# Editing a minibinder against a ThuA-like domain

The surface our binder covers is a patch of short helical stretches and loops, rich in proline, alanine and phenylalanine, with polar side chains among them. It belongs to a ThuA-like domain-containing protein from Methanomicrobiales. All the structures and binding effects we discuss come from computation, and none from experiment.

Target sequence: MSTPRAGLLWDQPQVLSRFIEDCGVNCELVTPQLVATPFFRGSFSTLVVPTGFGNREYSHLLPALRASSGRIRRFVEGGGSLIVFGAAADRPDAYDWLPFQLTYHHQYGEQSVTFNDAGHWSTLFEGYDHDHLECDGWFPTYEGMVIASAHGNAVMVEATISRGTVLVTTIHEYPSRDILATFCSGEATIF

Starting binder, a 65-residue design with three helices: MTLKELFEEFFELFEELVKKYGFDDEDIRNFIIFFKDFFKNMKDEKEKISVLLQLRERFKEYLKQ

At the outset, the binder's second helix lays Phe31 and Phe34 against the target, around Ala36. Its first and third helices converge on target Phe39, and the third also reaches target Gln33 and Leu34. Each step edits the best binder so far, the incumbent, and is judged against it.

## 1. Positions 18 and 38

We change Val18 to His and Phe38 to Tyr, and predicted binding is about the same. Tyr38, in helix 2, keeps the old contacts with target Gln33 and His60 and adds a hydrogen bond to Gln33. In helix 1, His18 loses valine's faint touch on target Phe39. Gains and losses may cancel, and we keep the starting design.

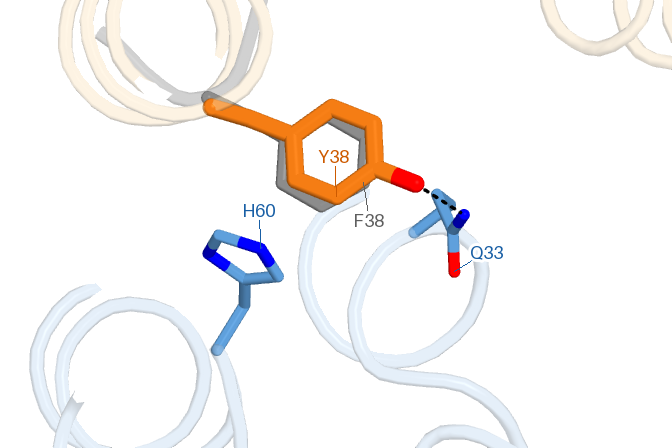
Phe38 to Tyr beside target Gln33 and His60, with the old side chain gray, the new one orange and target residues blue. In every panel, a dashed line is a polar contact in that particular model; some don't hold up in repeat predictions, and the text doesn't count them.

## 2. Positions 27 and 34

With Asp27 to Asn and Phe34 to Ile, both in helix 2, the modelled interaction gets much weaker, and no reliable pose emerges. Asp27 only grazes target Pro38 and Arg74, whereas Phe34 nestles among target Pro32, Gln33, Ala36, Pro63 and Ala64. Losing that ring is the likelier cause, though the pair cannot be separated. We keep neither.

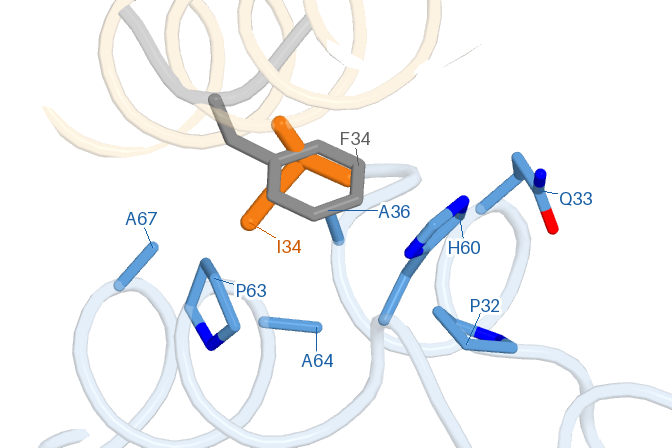
Phe34 to Ile among target Pro32, Gln33, Ala36, His60, Pro63, Ala64 and Ala67.

## 3. Positions 38, 54 and 65

Phe38 to His, Gln54 to Glu and Gln65 to Glu are together predicted to boost binding. His38 stays against target His60 and now hydrogen-bonds to target Gln33. Position 54, in helix 3, previously had no lasting contact; its glutamate accepts hydrogen bonds from target Thr31 and Gln33 and rests against Leu34. The terminal residue stays clear of the target. The new polar network plausibly explains the gain, and all three edits enter the incumbent.

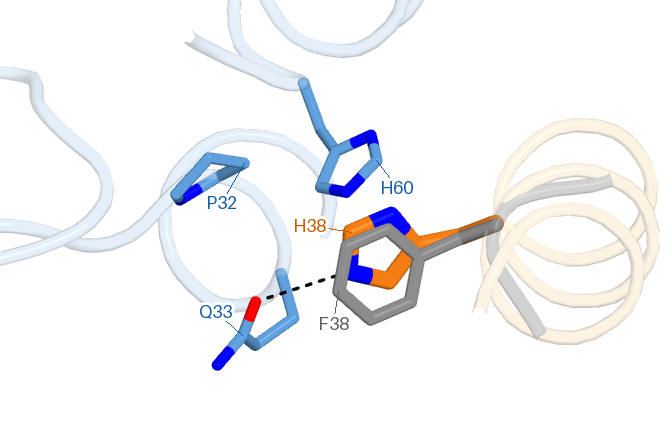
Phe38 to His with target Pro32, Gln33 and His60.

## 4. Positions 34 and 47

Next come Phe34 to Val and Glu47 to Asn, computed to be strongly unfavorable. The binder no longer has a dependable placement. Glu47, in helix 3, has no regular partner on the target, so suspicion falls on valine, probably too short to fill the phenylalanine's site. The incumbent stands.

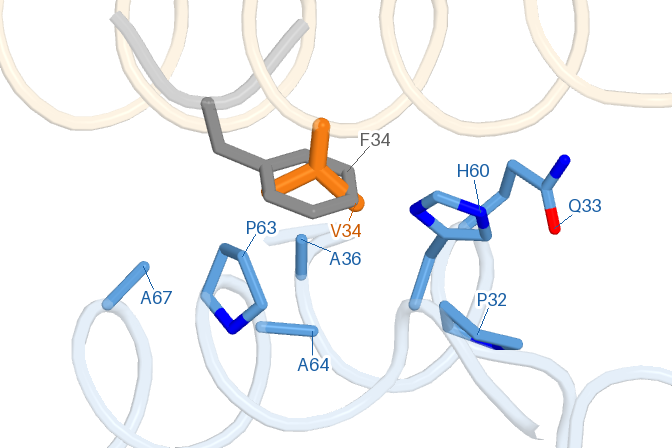
Phe34 to Val amid target Pro32, Gln33, Ala36, His60, Pro63, Ala64 and Ala67.

## 5. Positions 27, 38 and 54

The variant with Asp27 to Tyr, His38 to Tyr and Glu54 to Asp is predicted to bind far worse, and its pose is uncertain. Tyr38 was tolerated in step 1, albeit with different neighbors. Aspartate may fall short of target Thr31 and Gln33, or Tyr27 may crowd target Pro38. We cannot tell which, and discard all three.

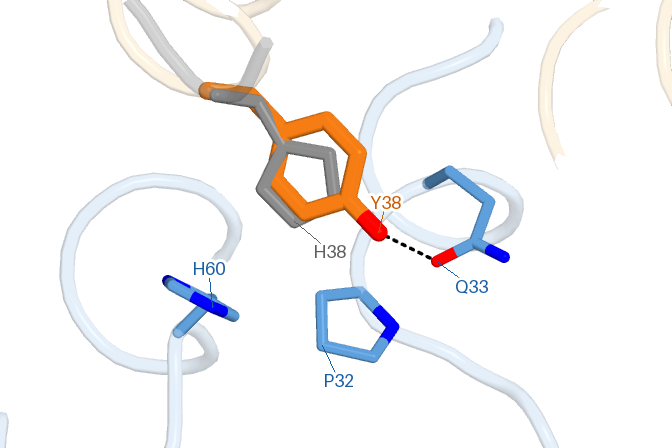
His38 to Tyr near target Pro32, Gln33 and His60.

## 6. Positions 17 and 47

Leu17 to Phe with Glu47 to Val is predicted to diminish binding. Position 17, in helix 1, touches target Phe39 before and after, while position 47 remains out of contact. The contacts offer no explanation, although a bulkier ring or valine's lower helix propensity could contribute. Both edits are dropped.

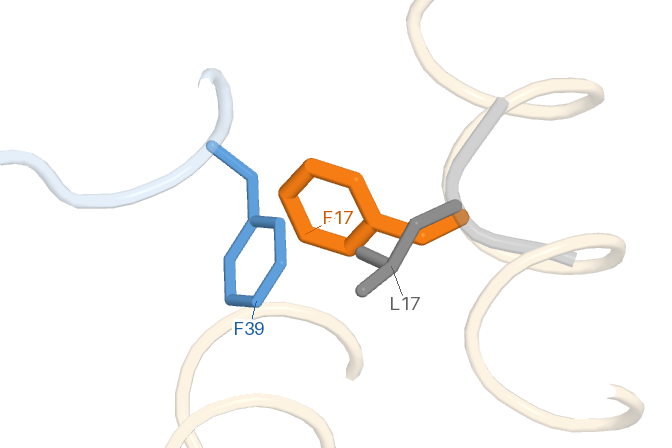
Leu17 to Phe next to target Phe39.

## 7. Positions 27, 31 and 59

Now take Asp27 to Met, Phe31 to Ser and Phe59 to Tyr. The modelled interaction gets far weaker, with no trustworthy complex to inspect. In the incumbent, Phe31 covers target Ala36, Thr37 and Pro38, and Phe59, in helix 3, meets target Phe39. A small, polar serine would leave that first patch bare, though any of these edits could share the blame. None is kept.

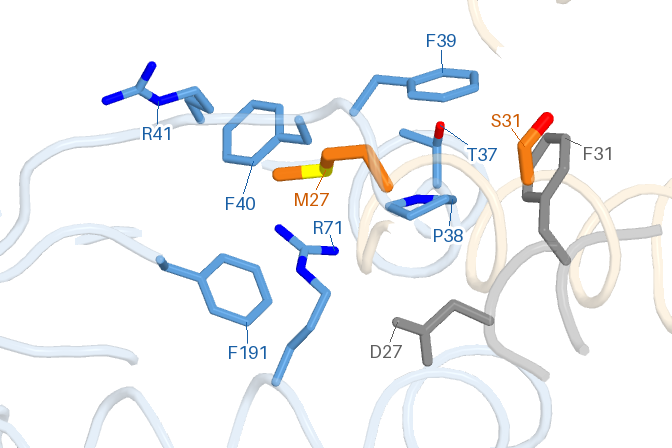
Phe31 to Ser and Asp27 to Met, laid onto the earlier pose, with target Thr37 through Arg41, Arg71 and Phe191.

## 8. Positions 14 and 59

After Phe14 to Leu and Phe59 to Asn, the design is predicted to bind worse. Both positions, in helices 1 and 3, still touch target Phe39, but each has given up an aromatic ring. Smaller side chains, one of them polar, probably enclose it less well. We stay with the incumbent.

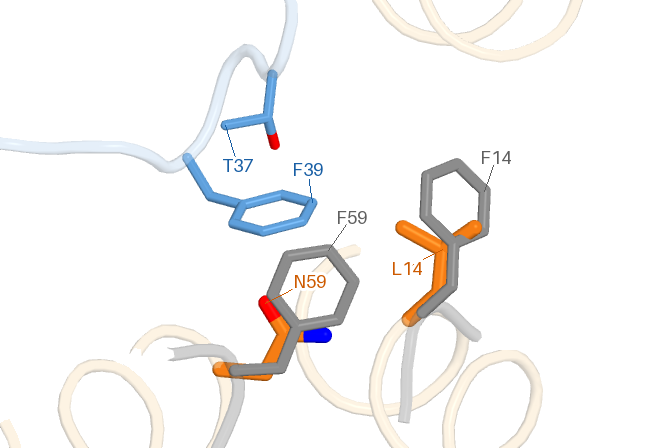
Phe59 to Asn and Phe14 to Leu beside target Thr37 and Phe39.

## 9. Position 54

Glu54 to His, on its own, is computed to be unfavorable. The hydrogen bonds from this position to target Thr31 and Gln33 disappear, leaving only a brush with Leu34. This supports a real role for the glutamate, whose reach and carboxylate seem to suit those donors. Glu54 stays.

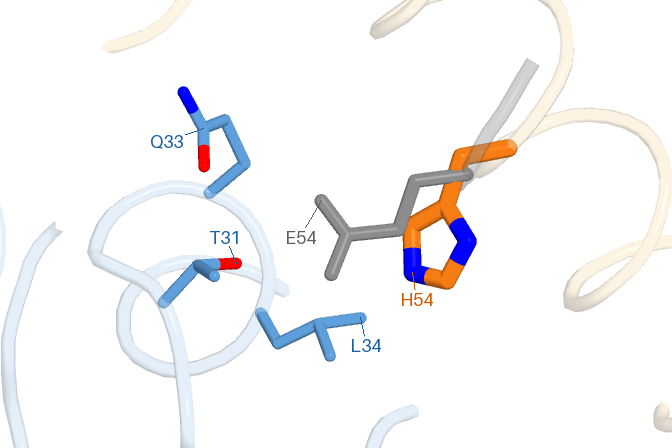
Glu54 to His with target Thr31, Gln33 and Leu34.

## 10. Position 34

The single edit Phe34 to Met is predicted to diminish binding sharply, and the model cannot settle on a pose. Methionine is hydrophobic, but it lacks a flat, rigid face to set among the target's prolines and alanines. Together with steps 2 and 4, this suggests that the site needs the ring's size and shape. We retain Phe34.

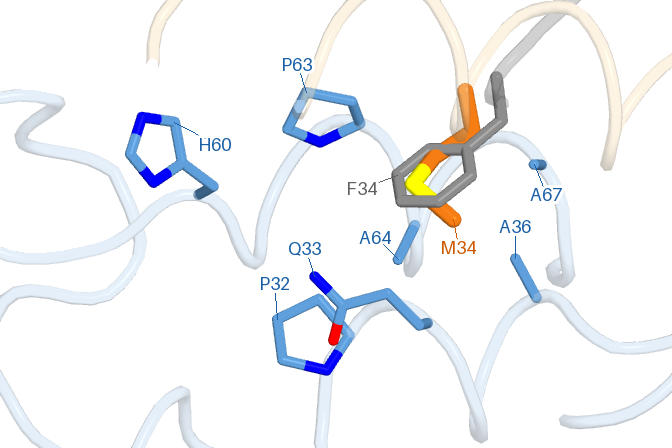
Phe34 to Met surrounded by target Pro32, Gln33, Ala36, His60, Pro63, Ala64 and Ala67.

## 11. Positions 54, 58 and 62

Combining Glu54 to Ala, Arg58 to Gly and Tyr62 to His makes the modelled interaction much weaker, leaving the docking in doubt. Along helix 3, these edits remove Glu54's hydrogen-bonding group, Arg58's salt bridge to target Glu28, and the tyrosine ring against target Phe39 and Phe40. Glycine may also loosen the helix. The causes are entangled, and we reject the set.

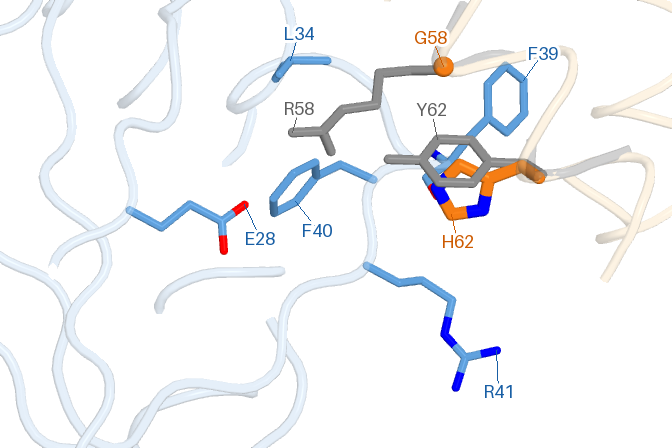
Tyr62 to His and Arg58 to Gly, placed on the earlier pose, with target Glu28, Leu34, Phe39, Phe40 and Arg41.

## 12. Position 10

With Phe10 to Ala, the design is predicted to bind better. Neither side chain at this helix 1 position holds a contact with the target. Elsewhere, binder Asp27 settles against target Pro38, and binder Ile28 against target Phe39. The effect appears indirect: removing bulk may let the helices sit differently. This becomes the incumbent.

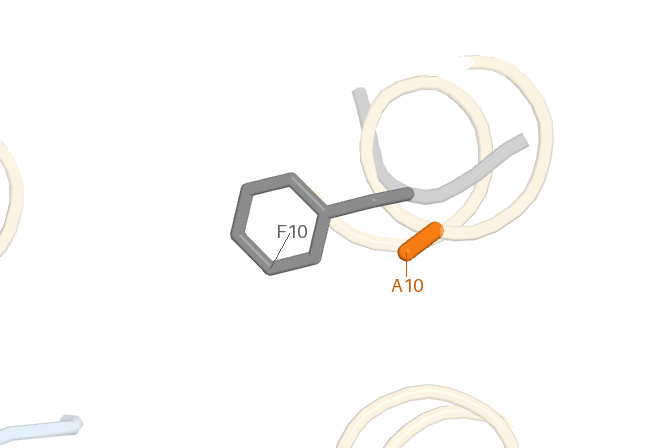
Phe10 to Ala, with no target residue close enough to be drawn.

## 13. Position 14

Here Phe14 to Leu is made alone, and the modelled interaction gets weaker. Leucine still reaches target Phe39, so the difference presumably lies in how well a ring fits against a ring. This edit may therefore account for some of the loss in step 8. Phe14 remains.

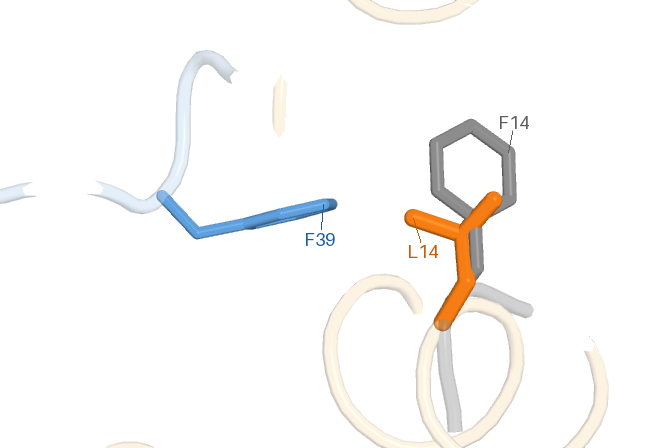
Phe14 to Leu against target Phe39.

## 14. Positions 44 and 58

Asp44 to Ser with Arg58 to Glu is computed to be favorable. Loop position 44 stays away from the target. Glu58 keeps arginine's contacts with target Leu34 and Phe40 but forfeits the salt bridge to target Glu28, which evidently is dispensable. Meanwhile, binder Asp27 pairs with target Arg74, binder Tyr62 hydrogen-bonds to target Arg41, and binder Leu55 meets target Thr37. A small reseating may explain the gain, with neither edit isolated. Both join the incumbent.

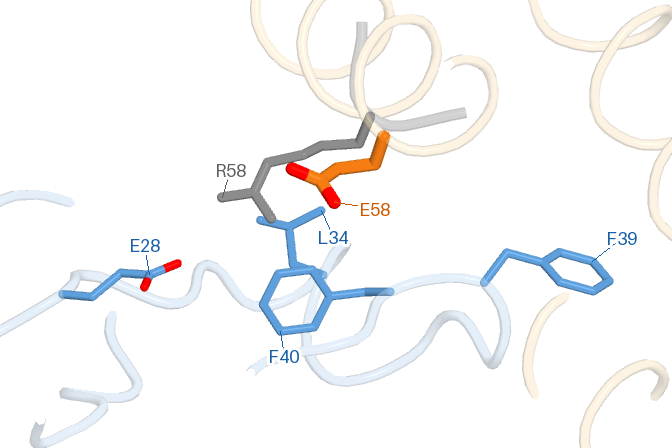
Arg58 to Glu near target Glu28, Leu34, Phe39 and Phe40.

## 15. Position 51

Changing Val51 to Ser is predicted to diminish binding greatly. In helix 3, valine lies against target Gln33; serine instead hydrogen-bonds to it through both backbone and side chain. Yet binder His38 loses its own bond to that glutamine, and binder Leu55 leaves target Thr37. The nonpolar support apparently matters more than the added bonds, so we keep valine.

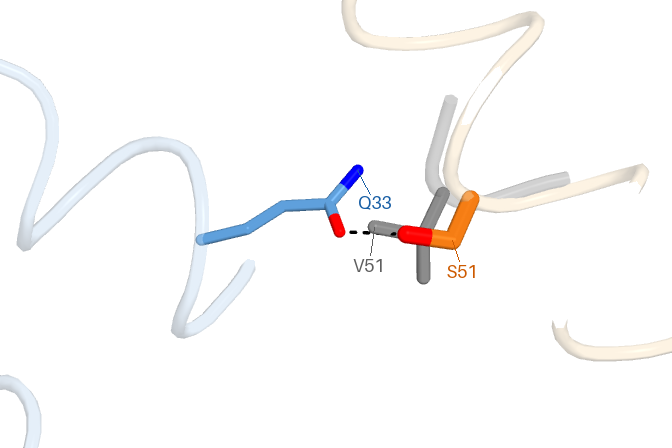
Val51 to Ser beside target Gln33.

## 16. Positions 18 and 21

With Val18 to Ile and Tyr21 to Ala, both in helix 1, the design is predicted to bind much worse. Val18 by now sits against target Phe39, which isoleucine only skims, and binder Tyr62 loses its hydrogen bond to target Arg41. Tyr21 has no lasting target contact but might brace the binder's fold. The contacts only partly explain so large a drop, and the incumbent holds.

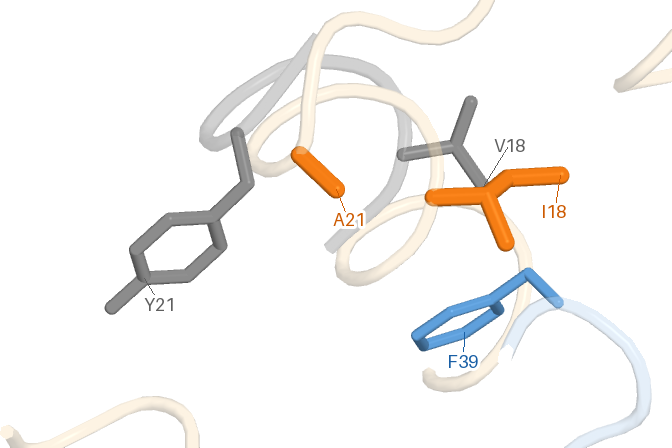
Val18 to Ile and Tyr21 to Ala near target Phe39, with the old binder laid onto the new pose.

## What this target wants

The best design comes from step 14. It carries Phe10 to Ala, Phe38 to His, Asp44 to Ser, Gln54 to Glu, Arg58 to Glu and Gln65 to Glu. It is predicted to bind far better than the start, with a confidently modelled interface.

Final binder: MTLKELFEEAFELFEELVKKYGFDDEDIRNFIIFFKDHFKNMKSEKEKISVLLELREEFKEYLKE

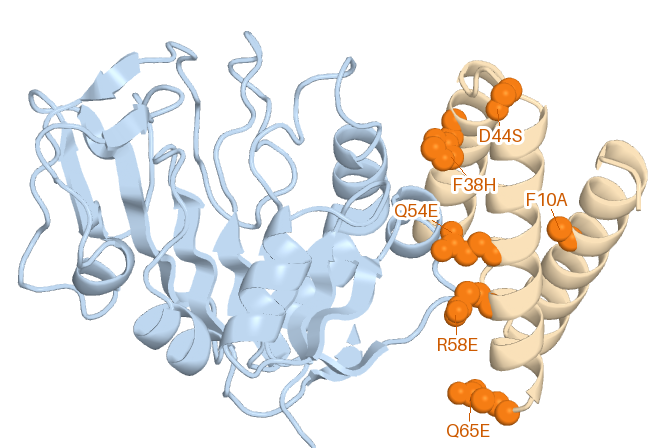
The final complex, with the target pale blue, the binder pale orange and side chains that differ from the start as orange spheres.

The predictions favor a binder with Phe34 seated among the target's prolines and alanines, and probably Phe31 over target Pro38. Around target Phe39, they favor a hydrophobic collar that includes binder Phe14, Leu17, Val18, Phe59 and Tyr62. At target Gln33, they favor hydrogen bonds from binder His38 and Glu54, backed by nonpolar Val51. At the rim, binder Asp27 and Glu65 pair with target Arg74 and Arg41, although neither salt bridge is tested alone. Away from the interface, alanine is preferred to phenylalanine at binder position 10.

The predictions argue against replacing the binder's rings at 14 and 34 with aliphatic side chains, swapping Glu54 for histidine, or trading Val51's close fit for extra hydrogen bonds.